# Design review: a minibinder for a Mycoplasma BspA family protein

A lone histidine, lying between two prolines, marks the binding site on this BspA family leucine-rich repeat surface protein from Mycoplasma capricolum. The N-terminal loop around it offers hydrophobic side chains, several lysines and exposed backbone. The binder is a 64-residue minibinder that faces this loop with two helices.

Target sequence: MTIVQKNTKKVPKHLPLKINSLDETFKGLKSEKIENLEKWDTKNIKFLTKTFVDTDNFNQSINSWDVSNVIDMTKAFAGAKKFNIKFKFLRYIKG

Starting binder sequence: MSIEEKLEKIEKILSYMEEYTELILEIIELMIEDGEDPESINRYIRSNYEMIEAYIDEIKEVLQ

Folding the sequences together gives this model.
């Protein structure tokens, strides 16, 4: 899944199970929060590479996301200017 | 799975697809208000095919 318009404020409640990568999905996002994003079932996601790269204002908790099968998330928040929410799994990877 | 259970799952996937198409239209309206050119809007529309195909594939899996 690769395209979100930079001013997106809402996604569908259901992430289709065949989607296994959110690579660059929210790159350059201007929005602070995206409605329904926390509701996504991410258990099949293998790649979060650059998912929120170069975001300007994004600062939403996604601690509901199951990242246990993710292979690569080290660049997920590169250049994320305002992101400072504690994210349990991503904190360990960044640290 | 019973036919009734299959129909219930398919109805739910269709409701998610409807929600998604409504979101696409809302974004297009915002792009028009922001003065985005027609080529940018067309690229946005085309970029949504992967999600639509994924919803359709879920329906096909229920029908198996």
């Amino acid at each position: 899944m690769t395209i979100v318009q930079k001013n997106t404020k809402k996604v569908p409640k259901h992430l289709p199970l065949k989607i296994n990568s959110l690579d660059e999905t929210f790159k350059g996002l201007k929005s602070e929060k995206i409605e329904n994003l926390e509701k996504w079932d991410t258990k099949n996601i293998k790649f979060l590479t650059k998912t929120f790269v170069d975001t300007d204002n994004f600062n939403q908790s996604i601690n509901s996301w199951d990242v246990s099968n993710v292979i690569d998330m080290t660049k997920a928040f590169a250049g994320a200017k305002k992101f400072n929410i504690k994210f349990k799994f991503l904190r360990y990877i960044k640290g | 799975m019973s036919i009734e259970e299959k129909l219930e799952k398919i109805e739910k996937i269709l409701s998610y697809m409807e929600e998604y198409t409504e979101l696409i239209l809302e974004i297009i309206e915002l792009m028009i208000e922001d003065g985005e050119d027609p080529e940018s809007i067309n690229r946005y529309i085309r970029s949504n095919y992967e999600m639509i195909e994924a919803y359709i594939d879920e329906i096909k899996e229920v029908l198996q």

All structures and outcomes here are computed predictions of binding, with nothing measured at the bench. Each candidate is built on, and compared with, the working design, meaning the best so far. Target residues are labelled as such, and all others belong to the binder.

## 1. E19Y/D34S/E50R/A54E

On helix 1, E19 hydrogen-bonds to the backbone of target K13, and D34 grazes target N7. On helix 2, E50 bonds to the backbone of target M1, while A54 nestles against target P16, K18 and I19.

The candidate ranks far worse than the starting design and has no reliable bound arrangement. A glutamate at 54 may crowd a largely hydrophobic patch, but no single substitution can be blamed.

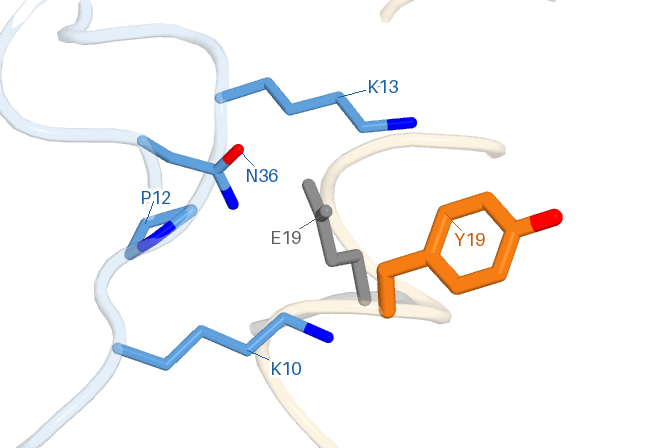
E19Y is overlaid on the earlier pose, with the old side chain gray, the new one orange and target K10, P12, K13 and N36 blue. Each close-up shows one of several predicted models, with close polar atoms joined by dashes; the discussion ignores those that don't recur across predictions.

## 2. Y20W/E58D

Y20, on helix 1, rests on target P12. E58, on helix 2, contacts target P16 and hydrogen-bonds to target H14 and the backbone of target L17.

The pair is predicted to be neutral and is not kept. W20 reaches further, adding target I3 and W40 and a bond to the backbone of target H14. The shorter D58 holds target L17 but lets go of target H14 and P16. Gains and losses may cancel.

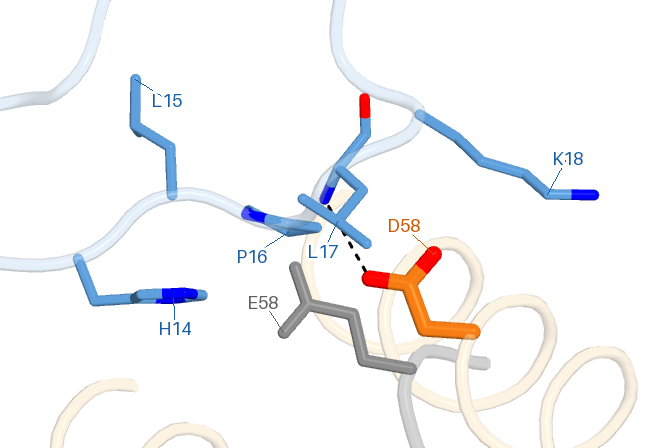
E58D is shown beside target H14, L15, P16, L17 and K18.

## 3. E8K

E8 sits early in helix 1 without any lasting target contact. Predicted binding is essentially unchanged by the charge reversal, so the starting design stays. K8 also makes no steady contact, and is probably too distant to matter.

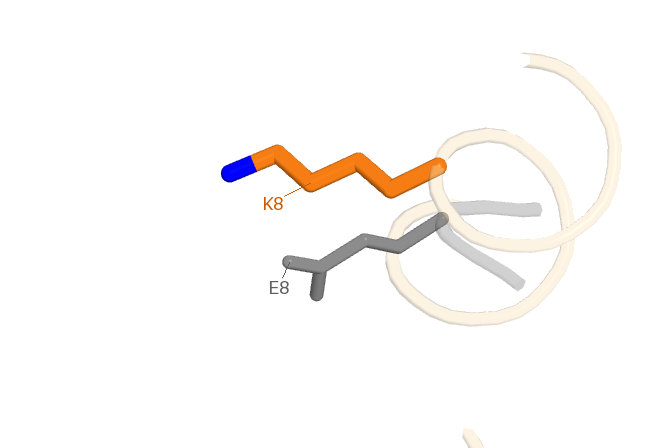
E8K is shown with no target residue near enough to draw.

## 4. S47N/E58D

Both positions are on helix 2, where S47 has no consistent partner and E58 engages target H14, P16 and L17.

This combination is predicted to destabilize the complex severely and is discarded. No dependable pose emerges, so contacts cannot explain the loss. E58D is tolerated alongside W20 in candidate 2, which suggests that either it needs that compensation or N47 fits poorly in this background.

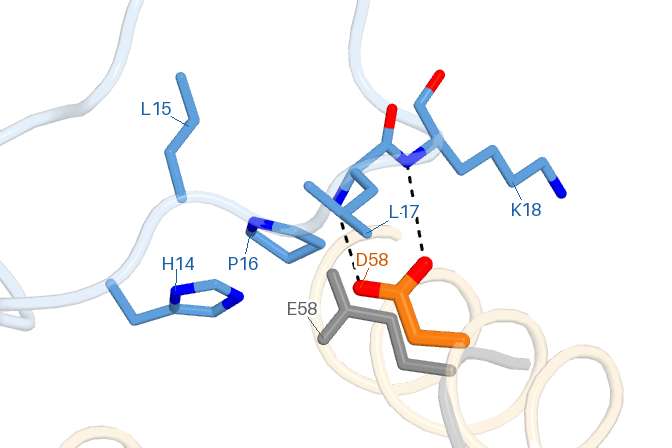
E58D appears with the target stretch from H14 to K18.

## 5. Y16R/E19D

On helix 1, Y16 lies against target H14, and E19 bonds to the backbone of target K13.

Predicted binding is much weaker, and the starting design stands. The candidate cannot be placed with confidence. Arginine may be a poor replacement for an aromatic ring near a lysine-rich loop, and aspartate may be too short to reach the backbone.

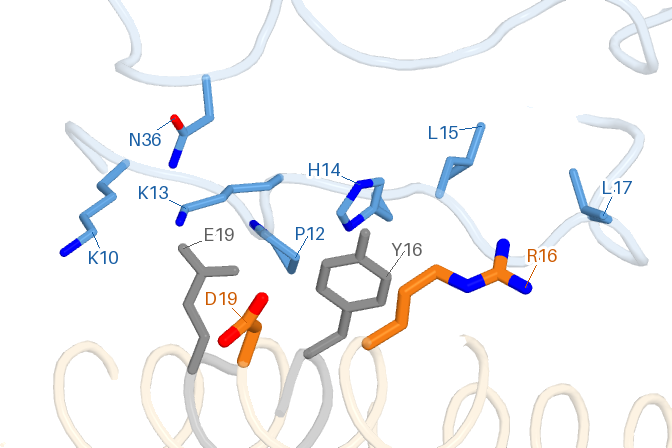
Y16R and E19D are shown near target residues including P12, K13 and H14.

## 6. Y20W/L23Y/Y44F/E58D

On helix 1, Y20 touches target P12, and L23 covers target K10, V11 and P12. On helix 2, Y44 leans on target Q5, and E58 meets target H14, P16 and L17.

Together these substitutions are predicted to boost binding, and the candidate becomes the working design. W20 spans target I3, P12 and L15. Y23 retains target V11 and P12 and adds a hydrogen bond to the backbone of target I3, while F44 settles on target I3 and V4. D58 keeps the backbone bond to target L17. Elsewhere, N48 picks up target I3, and E61 forms a salt bridge with target K18.

The aromatic rings plausibly secure the target's hydrophobic N-terminus. Because Y20W/E58D alone is neutral, the gain appears to need Y23, F44 or both.

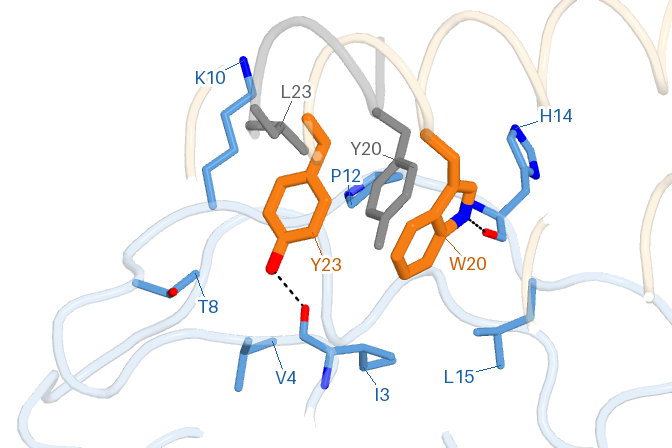
L23Y and Y20W are shown among target residues including I3, V4, P12 and L15.

## 7. E36N

E36, in the loop between the helices, hydrogen-bonds to target Q5. The candidate ranks about level with the working design and is not adopted. N36 only brushes target Q5, which F44 now contacts. The lost bond may be worth little because water competes for such polar groups.

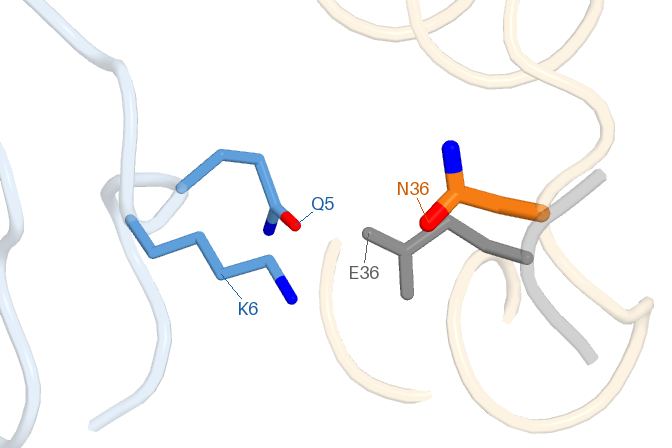
E36N is shown next to target Q5 and K6.

## 8. N48F/A54Y

Along helix 2, N48 touches target I3, and A54 fits against target P16 and I19.

The pair is predicted to be deleterious and is dropped. F48 finds no steady partner, whereas Y54 spreads across target M1, P16, K18 and I19. Meanwhile M51 loses target I19, and E19 loses target P12 and its backbone bond to target K13. A bulky ring at 54 may gain its own contacts by displacing others.

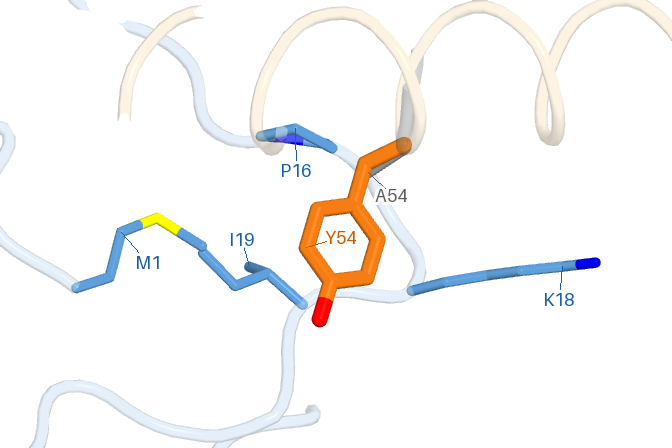
A54Y is shown with target M1, P16, K18 and I19.

## 9. E61Q

E61, near the end of helix 2, forms a salt bridge with target K18. Removing its charge is predicted to be neutral, and E61 stays. Q61 has no lasting contact, but D57 takes over the salt bridge, which probably makes up the difference.

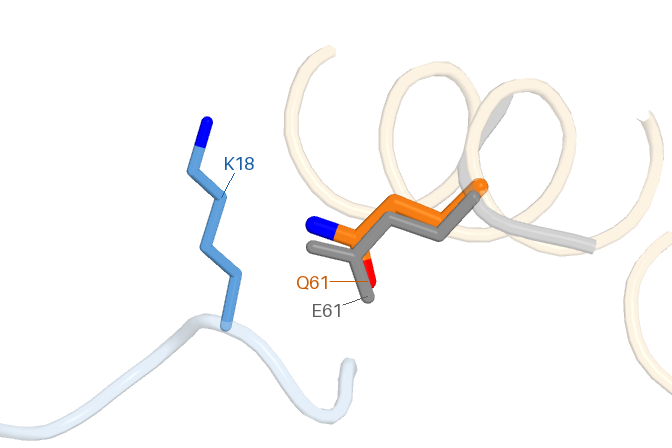
E61Q is shown beside target K18.

## 10. Y16R/Y23D/F44E/D58Q

Y16 contacts target H14, Y23 links target I3 with target V11 and P12, and F44 covers target I3 and V4. D58 bonds to the backbone of target L17.

These changes are predicted to diminish binding sharply, and none is kept. No trustworthy pose results. Replacing three aromatic rings with charged groups likely strips away much of the hydrophobic packing, though the individual effects are unresolved.

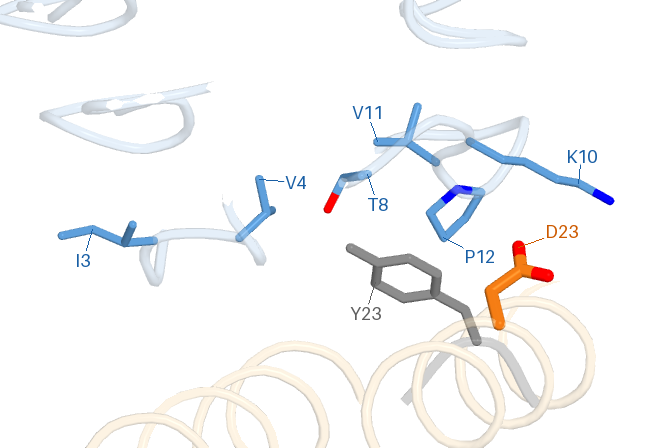
Y23D is shown with target I3, V4, T8, K10, V11 and P12.

## 11. Y23D

Here Y23 changes alone. Its ring lies on target V11 and P12, and it hydrogen-bonds to the backbone of target I3.

The candidate ranks far worse, so Y23 remains. Without a credible bound structure the reason is an inference: aspartate is probably too short to span these residues, and it puts a charge against nonpolar surface. This substitution could by itself account for the result of candidate 10.

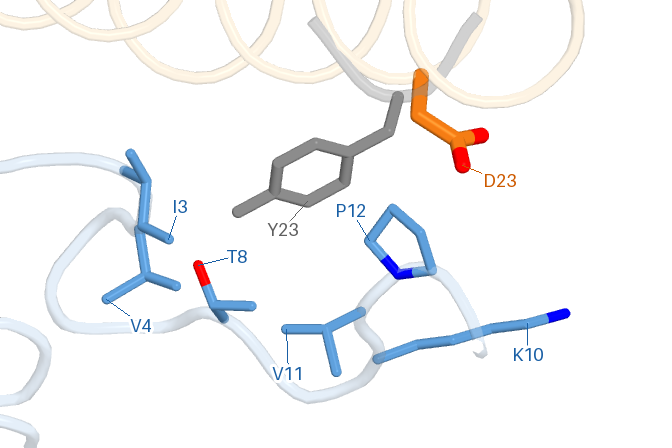
Y23D is overlaid on the earlier pose near target residues including I3, V11 and P12.

## 12. N48Y

N48 rests against target I3. With tyrosine there, predicted binding is about the same, and the working design is retained. Y48 makes no persistent contact, while W20 gains target W40 and F44 gains target T2. Tolerance of a ring at 48 points to A54Y as the likelier cause of the loss in candidate 8.

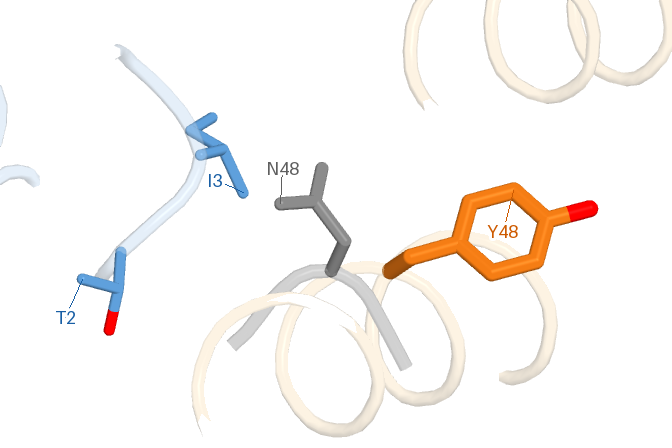
N48Y is shown near target T2 and I3.

## 13. S47N

In the working design, S47 now touches target M1 and T2 and hydrogen-bonds to the backbone of target T2.

The substitution is predicted to stabilize the complex and is carried forward. N47 preserves those contacts, and neighbouring N48 gains a bond to the backbone of target I3. Amides suit exposed backbone because they both donate and accept hydrogen bonds. The contrast with candidate 4, which also has N47 and D58, suggests that asparagine helps only once the aromatic substitutions have positioned the target's N-terminus.

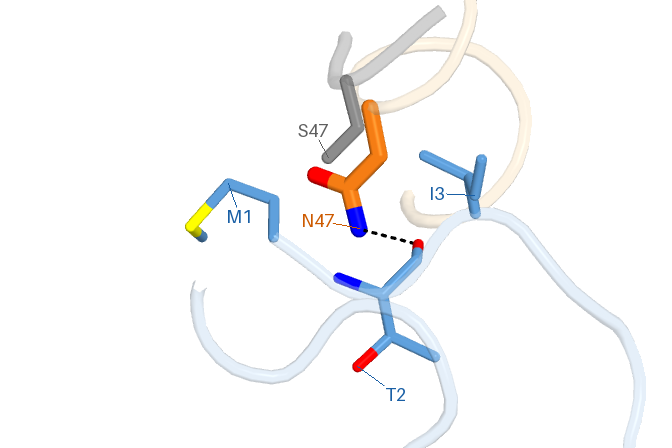
S47N is shown with target M1, T2 and I3.

## 14. L30E/Y49L

Neither L30 on helix 1 nor Y49 on helix 2 is in regular contact with the target.

Predicted binding is stronger, and both substitutions enter the working design. The contacts do not explain why: neither new residue engages the target steadily, and D34 loses a hydrogen bond to target Q5. Extra negative charge may complement the lysine-rich target, or leucine may favor the helix.

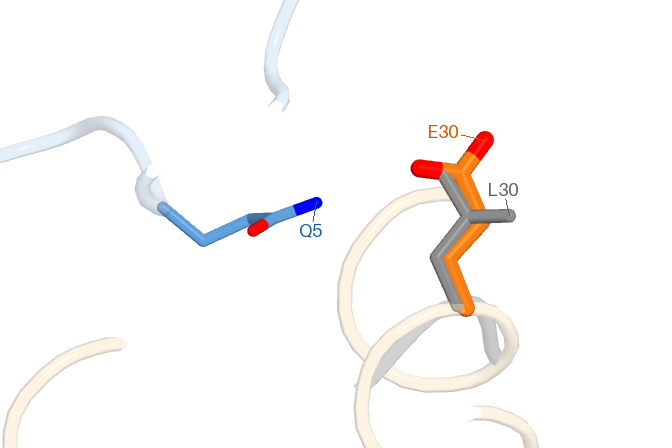
L30E is shown near target Q5.

## 15. E19Y/E36L/N47L/D58P

E19 bonds to the backbone of target K13, and E36 now forms a salt bridge with target K6. N47 bonds to the backbone of target T2, and D58 to that of target L17 and K18.

The set is predicted to be strongly deleterious and is rejected. Y19 still hydrogen-bonds to target K13, but L36 merely skims target Q5. L47 touches target M1 and I3 without a backbone bond, P58 has no steady contact, and E50 and M51 both lose target M1. The lost polar anchors probably contribute, and proline may also distort helix 2.

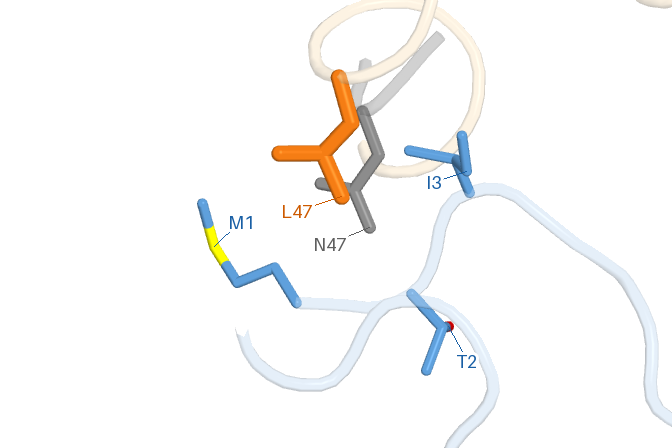
N47L is shown beside target M1, T2 and I3.

## 16. Y16L/D58E

Y16 sits against target H14. D58 contacts target P16 and L17 and bonds to the backbone of target L17 and K18.

This candidate ranks worse and is set aside. L16 still touches target H14, and E58 keeps the backbone bonds but shifts its packing from target P16 to target K18. Y55 loses target L15. Leucine may match the histidine ring less well than tyrosine does, or the longer acid may shift the local fit.

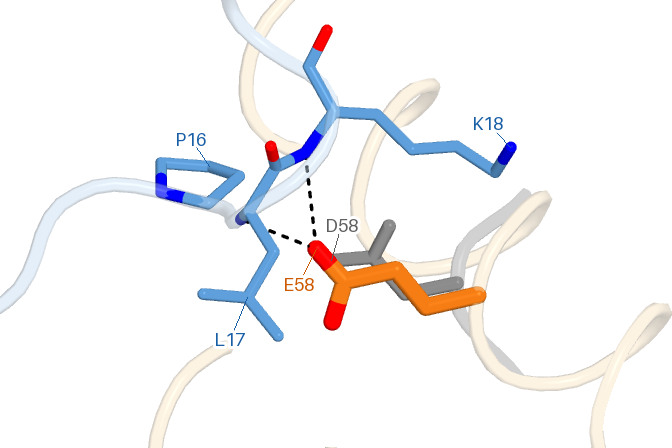
D58E is shown with target P16, L17 and K18.

## The final design

The best design overall is candidate 14, which carries Y20W/L23Y/L30E/Y44F/S47N/Y49L/E58D. It ranks far better than the start, and its interface is predicted with confidence.

Final binder sequence: MSIEEKLEKIEKILSYMEEWTEYILEIIEEMIEDGEDPESINRFIRNNLEMIEAYIDDIKEVLQ

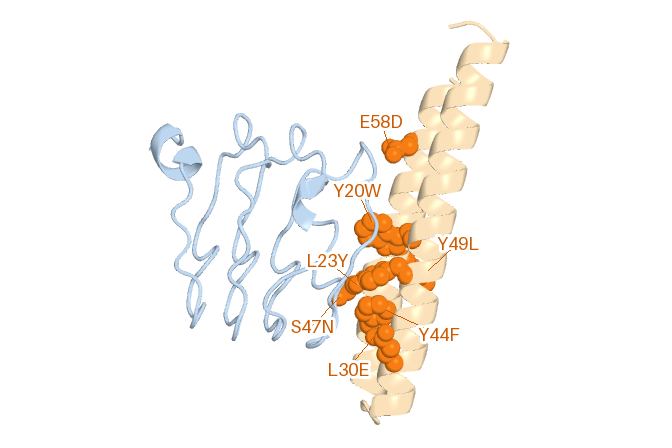
The final complex is shown with the target pale blue, the binder pale orange and the side chains that differ from the start as orange spheres.

## What this target wants from a binder

The predictions favor aromatic side chains at binder positions 20, 23 and 44, covering target I3, V4, V11 and P12. The evidence is clearest for Y23, which combines packing with a backbone hydrogen bond, whereas W20 and F44 are supported only as part of a group. Y16 against target H14, and M51, a small A54 and Y55 around target P16, complete the modelled packing, although positions 51 and 55 are untested.

They also favor polar side chains that meet the loop's exposed backbone: asparagine at 47 for target T2, provided the aromatic group is in place, and an acid at 58, probably aspartate, for target L17 and K18. E19 serves target K13 similarly, though it is never varied alone. Positions 8, 36, 48 and 61 tolerate the single substitutions tried, and E30 with L49 is predicted to be beneficial without steady contact.

The predictions argue most directly against aspartate at 23. Combined substitutions also suggest avoiding bulk or charge at 54, loss of the ring at 16, charge at 44, leucine at 47 and proline at 58.